# Fitting a nanobody to the helical face of a bacterial SCP2 domain

A histidine sits at the heart of this site on a bacterial SCP2 domain-containing protein, with aspartates to one side and a patch of small nonpolar residues to the other. The binder facing it is a nanobody. All structures and binding effects here are computer predictions, with nothing measured at the bench.

Target: MASITHDLIEIAYKRFVEELPALEKLRLVARLELRGRGDVQVFRVSAPGPEISKGEPEDSRIEISVPRADFNDLADADLEHWHAAFEHGVVRVGGDPGVIRLLGGVIAKHEARTKLKKGR

Starting nanobody: EVQLVESGGGLVQAGGSLRLSCAASGSDFSLSPVGWYRQAPGKQRVVVASIFSSSRIYYSNSVKGRFTISRDNAKNTVYLQMNSLKPEDTAVYYCWLRDKNRRDYWGQGTQVTVSS

Here is the predicted structure of the unmutated complex.
Amino acid sequence: MASITHDLIEIAYKRFVEELPALEKLRLVARLELRGRGDVQVFRVSAPGPEISKGEPEDSRIEISVPRADFNDLADADLEHWHAAFEHGVVRVGGDPGVIRLLGGVIAKHEARTKLKKGR
Amino acid sequence: EVQLVESGGGLVQAGGSLRLSCAASGSDFSLSPVGWYRQAPGKQRVVVASIFSSSRIYYSNSVKGRFTISRDNAKNTVYLQMNSLKPEDTAVYYCWLRDKNRRDYWGQGTQVTVSS
């Protein structure tokens, strides 16, 4: 049975893939932690798909931690909002350093392409 | 029906300041995500700054430290204070609001031109 949280994770996934199609090719498995008042929900989210399940994954290479209220705001936001949230310490990213660098490279390449068309 | 009306754009020299205003009607403004996007010639519309339902504020890296977004819920108005303007800030600036149903609303746009 799909939950509201499950639907928001699907929306966020679709948004990321629309902006960064290369991410599906990386076939990543993420541990998503949503921090609420007095509780924490953990999800396994994998590309492609997404495949989403509740509980601690054994095979995740990246960990993403976000307060639930901010996740609800960010789920349908563009990539720049997610990047700003990371820089503000709202979205925390951990896991395999090589995977984190790879994601950073994909995001940086995307940002460079969108900025190369600046007005003349 | 939600309506957004921007004002405050214009021509300014590099290093100068402008303040944009956006008056909203027809929405539950105090709970709605609001913000400013901009579109330079030949480019996609991109976010500049936003205030979300959690009251969290986000800035794009290109404007952080120079621009300040604020809202006045009593006046249903969102503001963008733009300081230390650069020629690359030249764009049409659009007010943005997202309603309870996740629908996006946009203003007509206001031109900001920064001369060197």
């Amino acid at each position: 049975m799909a939950s509201i949280t499950h639907d928001l994770i699907e929306i966020a996934y679709k948004r990321f893939v629309e902006e960064l199609p290369a991410l599906e090719k990386l076939r990543l498995v993420a541990r998503l932690e949503l921090r609420g008042r007095g509780d924490v929900q953990v999800f396994r989210v994998s590309a492609p798909g997404p495949e989403i399940s509740k509980g601690e994954p054994e095979d995740s290479r990246i960990e993403i931690s976000v307060p639930r209220a901010d996740f609800n705001d960010l789920a349908d936001a563009d990539l720049e909002h997610w990047h700003a949230a990371f820089e503000h310490g709202v979205v925390r990213v951990g896991g395999d350093p090589g995977v984190i660098r790879l994601l950073g490279g994909v995001i940086a390449k995307h940002e460079a392409r969108t900025k190369l068309k600046k007005g003349r | 029906e939600v309506q957004l009306v921007e004002s405050g754009g214009g021509l300014v020299q590099a290093g100068g300041s402008l303040r944009l205003s956006c008056a909203a009607s027809g929405s539950d403004f105090s709970l709605s995500p609001v913000g400013w996007y901009r579109q330079a010639p030949g480019k996609q519309r991109v976010v500049v700054a936003s205030i979300f339902s959690s009251s969290r504020i986000y800035y794009s890296n290109s404007v952080k430290g120079r621009f300040t977004i604020s809202r006045d819920n009593a006046k249903n108005t969102v503001y963008l204070q733009m300081n230390s303007l650069k020629p690359e800030d030249t764009a049409v600036y659009y007010c943005w609001l997202r309603d309870k149903n996740r629908r996006d609303y946009w203003g007509q746009g206001t031109q900001v031109t920064v001369s060197s």

Numbering runs sequentially along each chain, with no antibody scheme. The histidine is the target's His81, which the starting binder surrounds with framework Val47 and CDR2 residues Ser50, Phe52 and Tyr58. Each round alters the best design so far, called the parent, and is compared with it.

## CDR2 and the edge of CDR3

Round 1 makes S50T/R102H, and the modelled interface deteriorates sharply. In the parent, Ser50 hydrogen-bonds to the target's His81, while CDR3 Arg102 only grazes target Leu8, Asn72 and Asp76. Threonine's extra methyl may crowd the histidine, but the variant has no reliable pose and neither replacement is tested alone.

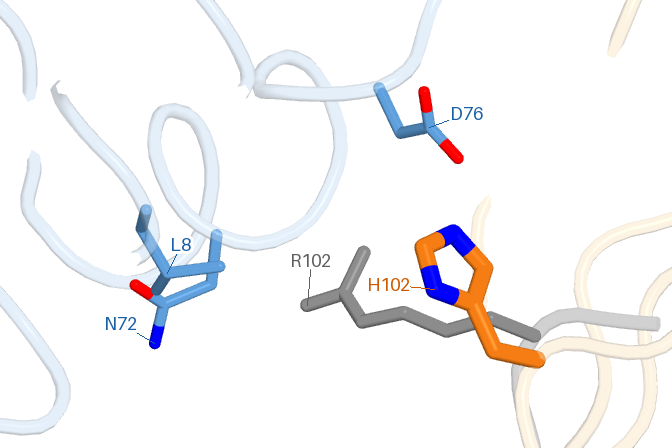
R102H on the parent's pose near target Leu8, Asn72 and Asp76, with the old side chain gray, the new one orange and target residues blue. These views use one predicted model apiece and draw its polar contacts as dashes; the description keeps to bonds found in a majority of the models.

In round 2, R56G/I57Q gives a poorer predicted binder. The parent's Arg56 forms a salt bridge with target Asp70 and rests against target Val90, whereas its Ile57 hardly reaches target His88. Glycine has no side chain to do either of arginine's jobs, a plausible cause, though the variant's placement is uncertain.

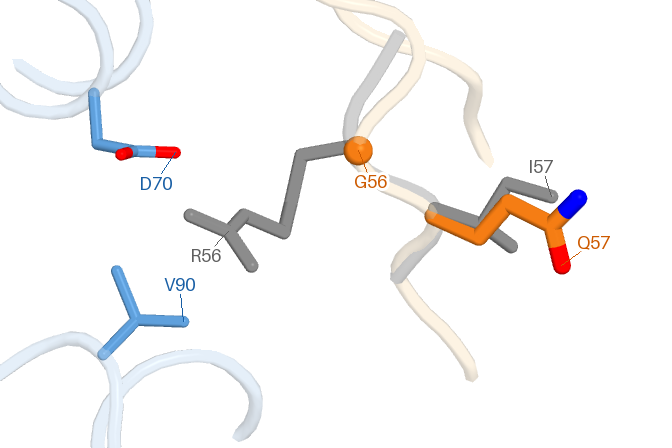
R56G/I57Q overlaid on the parent's pose, with target Asp70 and Val90.

Round 3, R56S/I57T, is predicted to diminish binding. Serine can hydrogen-bond, but it is uncharged and may be too short to reach the target's Asp70. No dependable pose emerges to check this.

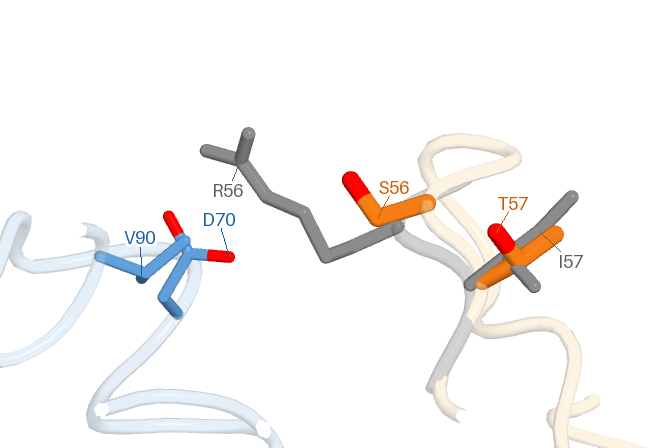
R56S/I57T on the parent's pose beside target Asp70 and Val90.

With S53N/S54V in round 4, the prediction is a strongly destabilized complex. Binder Ser53 only brushes target Asp73, but Ser54 hydrogen-bonds to it through both backbone and side chain. Valine has no hydroxyl to offer the carboxylate, which may explain why the model cannot settle on a pose.

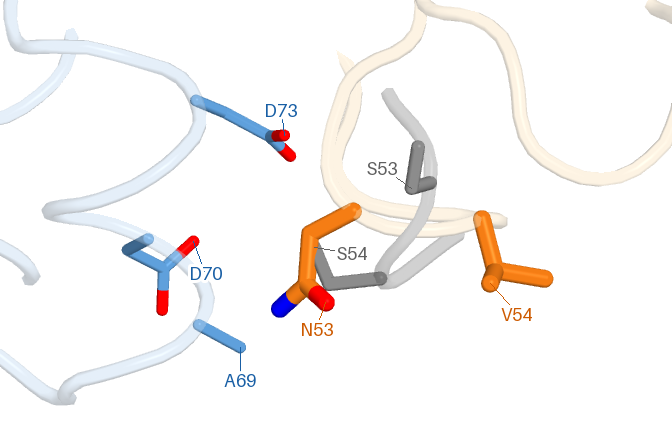
S53N/S54V with target Ala69, Asp70 and Asp73.

Round 5 tries R56S/R103N and is predicted to be harmful, again without a convincing pose. CDR3 Arg103 has no consistent contact with the target, so suspicion falls on the lost salt bridge from binder Arg56 to target Asp70. Removing two positive charges near an acidic surface could also matter.

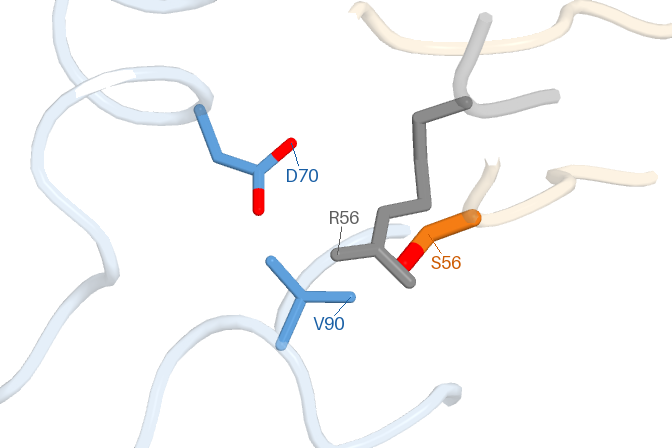
R56S next to target Asp70 and Val90.

The modelled interface deteriorates with S50W/R56F in round 6. A bulky indole replaces the small hydroxyl that bonds to target His81, and phenylalanine offers target Asp70 no polar partner. Either could be responsible, and the new contacts cannot be read reliably.

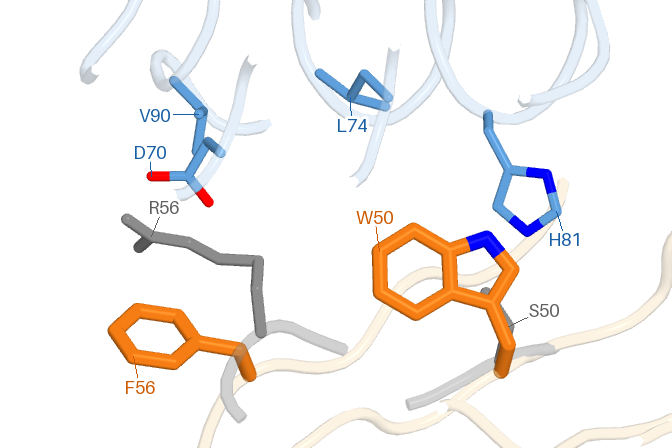
S50W/R56F laid onto the parent's pose among target Asp70, Leu74, His81 and Val90.

## CDR2 over the alanine patch and the aspartates

Round 7 is a single replacement, Y58M, and yields a poorer predicted binder. The parent's Tyr58 lies across target His81, Ala84 and Ala85. Methionine suits such a surface in principle, but with these neighbours it apparently cannot stand in for the ring, and the pose is left in doubt.

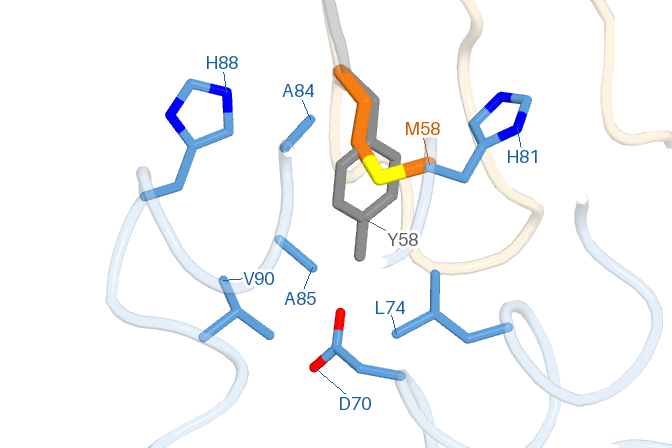
Y58M on the parent's pose, facing target His81, Ala84, Ala85 and His88.

S53T/R56G, in round 8, is predicted to diminish binding greatly. Glycine again removes the binder's salt bridge to target Asp70, while threonine adds a branch near target Asp73. The larger drop than in round 2 hints that binder position 53 dislikes bulk, but the replacements differ at position 57 too and no trustworthy pose is available.

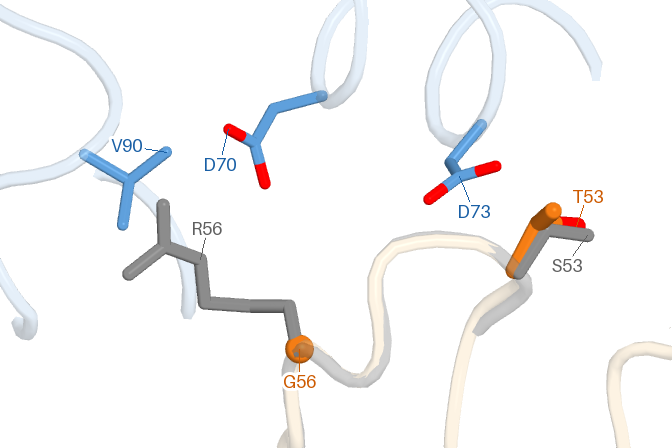
S53T/R56G overlaid on the parent's pose near target Asp70, Asp73 and Val90.

Round 9 brings R56N/Y58I, and the modelled interface improves. Binder Asn56 trades the salt bridge for a hydrogen bond to target Asp70 and still touches Val90, so a positive charge is not essential here. Binder Ile58 covers the same target residues as tyrosine and adds His88.

The binder's other contacts shift too. Phe52 moves from target Asp73 to Asp70, Tyr37 switches its hydrogen bond from target Asp78 to His81, and CDR1 Pro33 meets target Asp73 as Ser54 loses its backbone bond there. The credit belongs to the pair, and both replacements enter the parent.

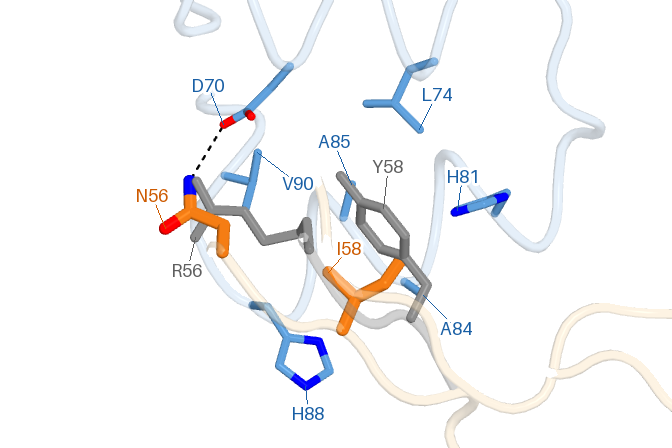
R56N/Y58I with target Asp70, His81, Ala84, Ala85, His88 and Val90.

In round 10, F52K/I58F is predicted to destabilize the complex severely. The parent's Phe52 nestles among target Asp70, Leu74, His81 and Val90, a partly nonpolar spot that may resist burying lysine's charge. A rigid ring at binder position 58 may also fit the shifted interface poorly, though no pose is firm enough to tell.

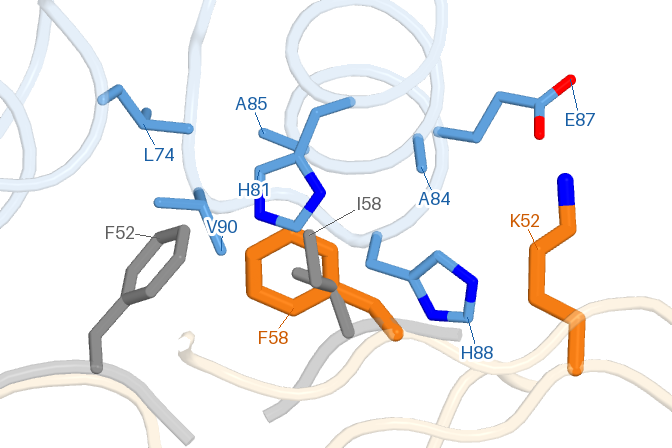
F52K/I58F near target Leu74, His81, Ala85, His88 and Val90.

Round 11, N56I/I58V, produces a much poorer predicted binder. Isoleucine cannot make the parent's hydrogen bond from Asn56 to target Asp70, and valine has less reach over the target's alanine patch. Both are reasonable suspects in a variant the model cannot place securely.

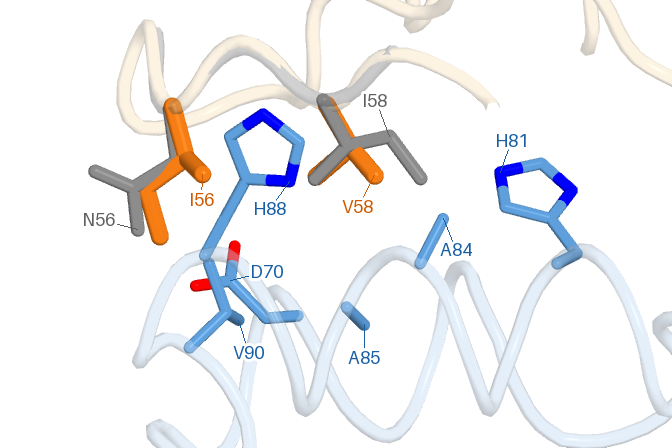
N56I/I58V on the parent's pose with target Asp70, Ala84, Ala85 and Val90.

Round 12 introduces F52L/I58M, which is predicted to boost binding. Binder Leu52 keeps target Asp70 and Leu74, adds Asp73, and lets go of His81 and Val90. Binder Met58 retains isoleucine's contacts and picks up target Val90. Between them in the loop, Ser53 now touches target Ala69, and the Ser54 backbone bonds to target Asp70.

Methionine fares differently than in round 7, perhaps because the smaller leucine leaves it room, although binder position 56 has also changed since then. Both replacements are carried forward.

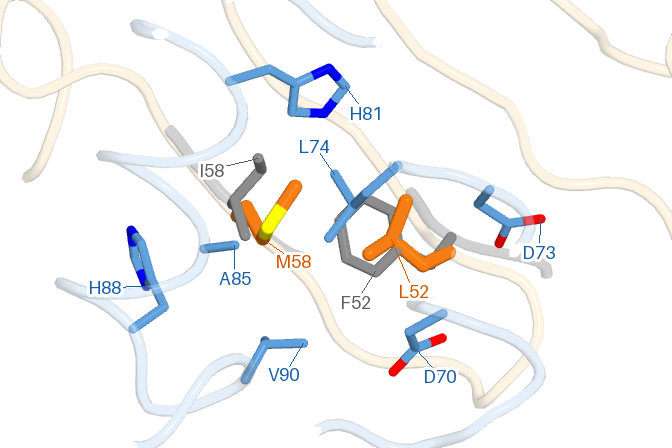
F52L/I58M among target Asp70, Asp73, Leu74, His81, His88 and Val90.

## CDR3 and the acidic patch

The modelled interface deteriorates badly in round 13, with S53G/R98M. The parent's Ser53 now hydrogen-bonds to target Asp73, and its CDR3 Arg98 bonds to that residue's backbone and forms a salt bridge with target Asp76. Without the hydroxyl and the charge, the nanobody docks differently, with Met98 against target Ile100 and Arg101 and Gly53 skimming target Phe86. Both lost groups probably help anchor the parent's pose.

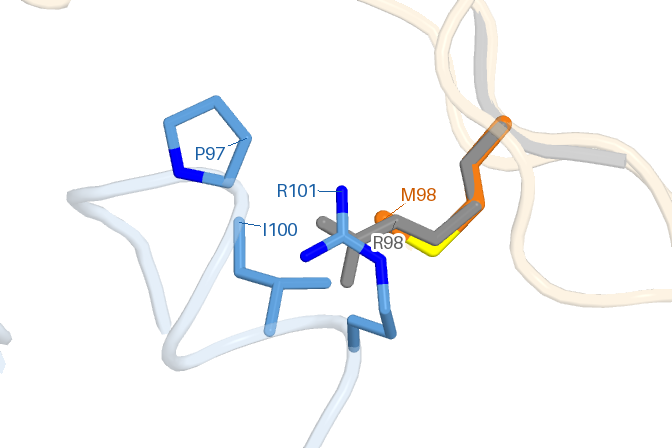
R98M with the old binder laid onto the new pose, near target Pro97, Ile100 and Arg101.

Round 14 makes R98K alone and is predicted to stabilize the complex. Lysine preserves the salt bridge to target Asp76 and lies against target Asp73 instead of bonding to its backbone. Binder Trp96 gains contact with target His81, while binder Arg102 loses a hydrogen bond to the backbone of target Asn72. The slimmer cation may let CDR3 settle closer, and Lys98 joins the parent.

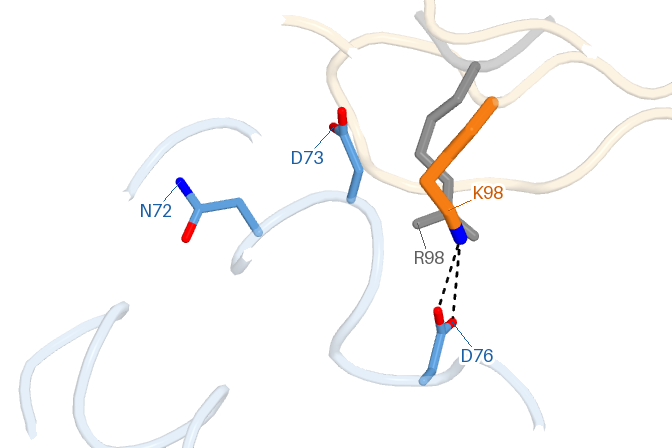
R98K beside target Asn72, Asp73 and Asp76.

## The CDR2 side chains around target Val90

N56I/M58F, in round 15, is predicted to be very harmful. As in round 11, isoleucine removes the binder's amide partner for target Asp70. Phenylalanine also stiffens the side chain that spans target Ala84, Ala85, His88 and Val90. With no credible pose, the two effects cannot be separated.

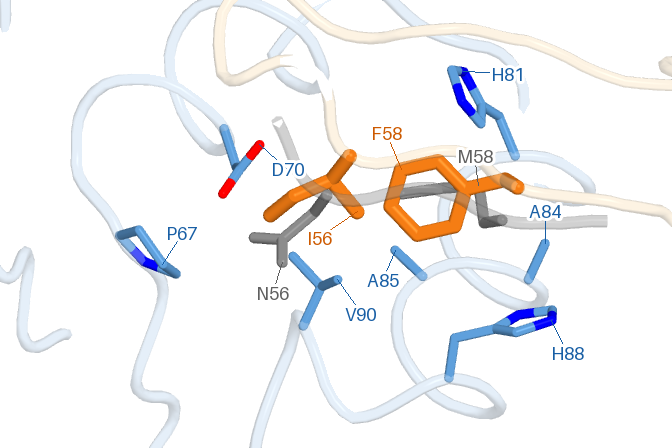
N56I/M58F with target Asp70, Ala84, Ala85, His88 and Val90.

Round 16, L52F/M58D, makes a far poorer predicted binder. The nanobody shifts to another pose, where its Phe52 leaves target Asp70 and Leu74 for the patch that Met58 covers in the parent, and its Asp58 makes no lasting contact. A carboxylate is probably a poor match for that largely nonpolar patch.

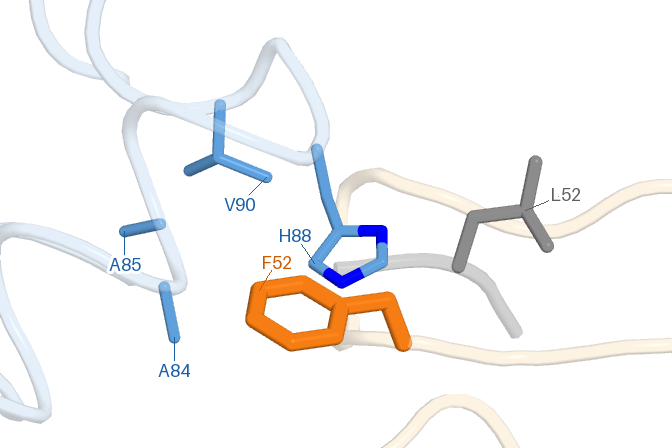
L52F with the old binder laid onto the new pose, by target Ala84, Ala85, His88 and Val90.

Round 17 tests L52F by itself, and predicted binding falls steeply. The ring keeps leucine's contacts and adds target Asp73 and Val90, while binder Asn61 and Arg102 regain hydrogen bonds to target Glu87 and Asn72. However, binder Met58 loses target Val90, Ser53 loses target Ala69, and the Ser54 backbone releases target Asp70. These are contacts gained in round 12, which suggests that the ring displaces its neighbours in this parent.

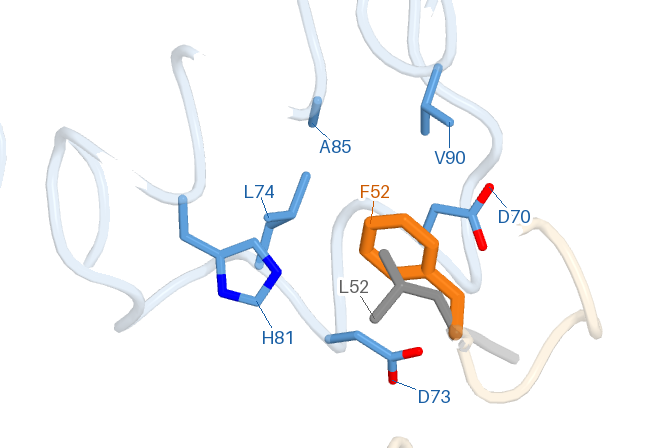
L52F among target Asp70, Asp73, Leu74, His81 and Val90.

## The interface as a whole

The best design is the round 14 nanobody, carrying F52L/R56N/Y58M/R98K. It is a far better predicted binder than the start, with a confidently modelled interface.

Final nanobody: EVQLVESGGGLVQAGGSLRLSCAASGSDFSLSPVGWYRQAPGKQRVVVASILSSSNIMYSNSVKGRFTISRDNAKNTVYLQMNSLKPEDTAVYYCWLKDKNRRDYWGQGTQVTVSS

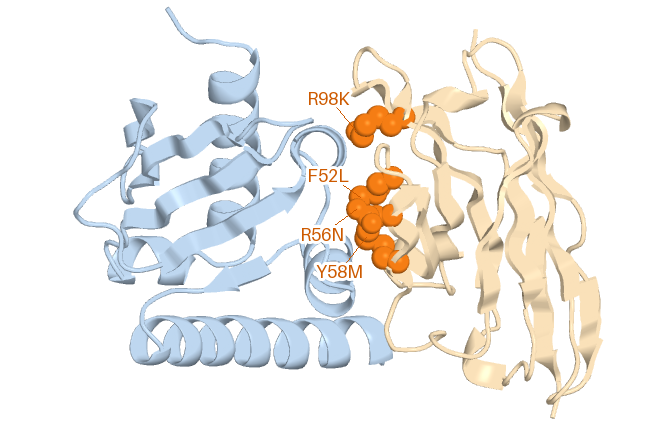
The final complex, with the target pale blue, the binder pale orange and side chains that differ from the start as orange spheres.

For the target's aspartates, the predictions favor compact polar partners and a well-placed positive charge. Binder Ser53 bonds to target Asp73, binder Ser54 and Asn56 bond to target Asp70, and binder position 98 pairs with target Asp76, where lysine outperforms arginine. Binder Asp104 also lies near target Asp76, a possible repulsion that remains untested.

Around the target's His81, the favored design has hydrogen bonds from binder Tyr37 and Ser50, with Val47 and Trp96 alongside. The nonpolar surface calls for aliphatic side chains that fit together: binder Leu52 against target Leu74, and binder Met58 across target Ala84, Ala85, His88 and Val90. Methionine's value depends on its neighbours.

The clearest thing to avoid is phenylalanine at binder position 52 once Met58 and the other replacements are in place. On the weaker evidence of paired replacements, the predictions also disfavor extra bulk at binder position 50, loss of the serines at 53 and 54, a tiny or nonpolar residue at 56, an acid or phenylalanine at 58, and loss of the charge at 98.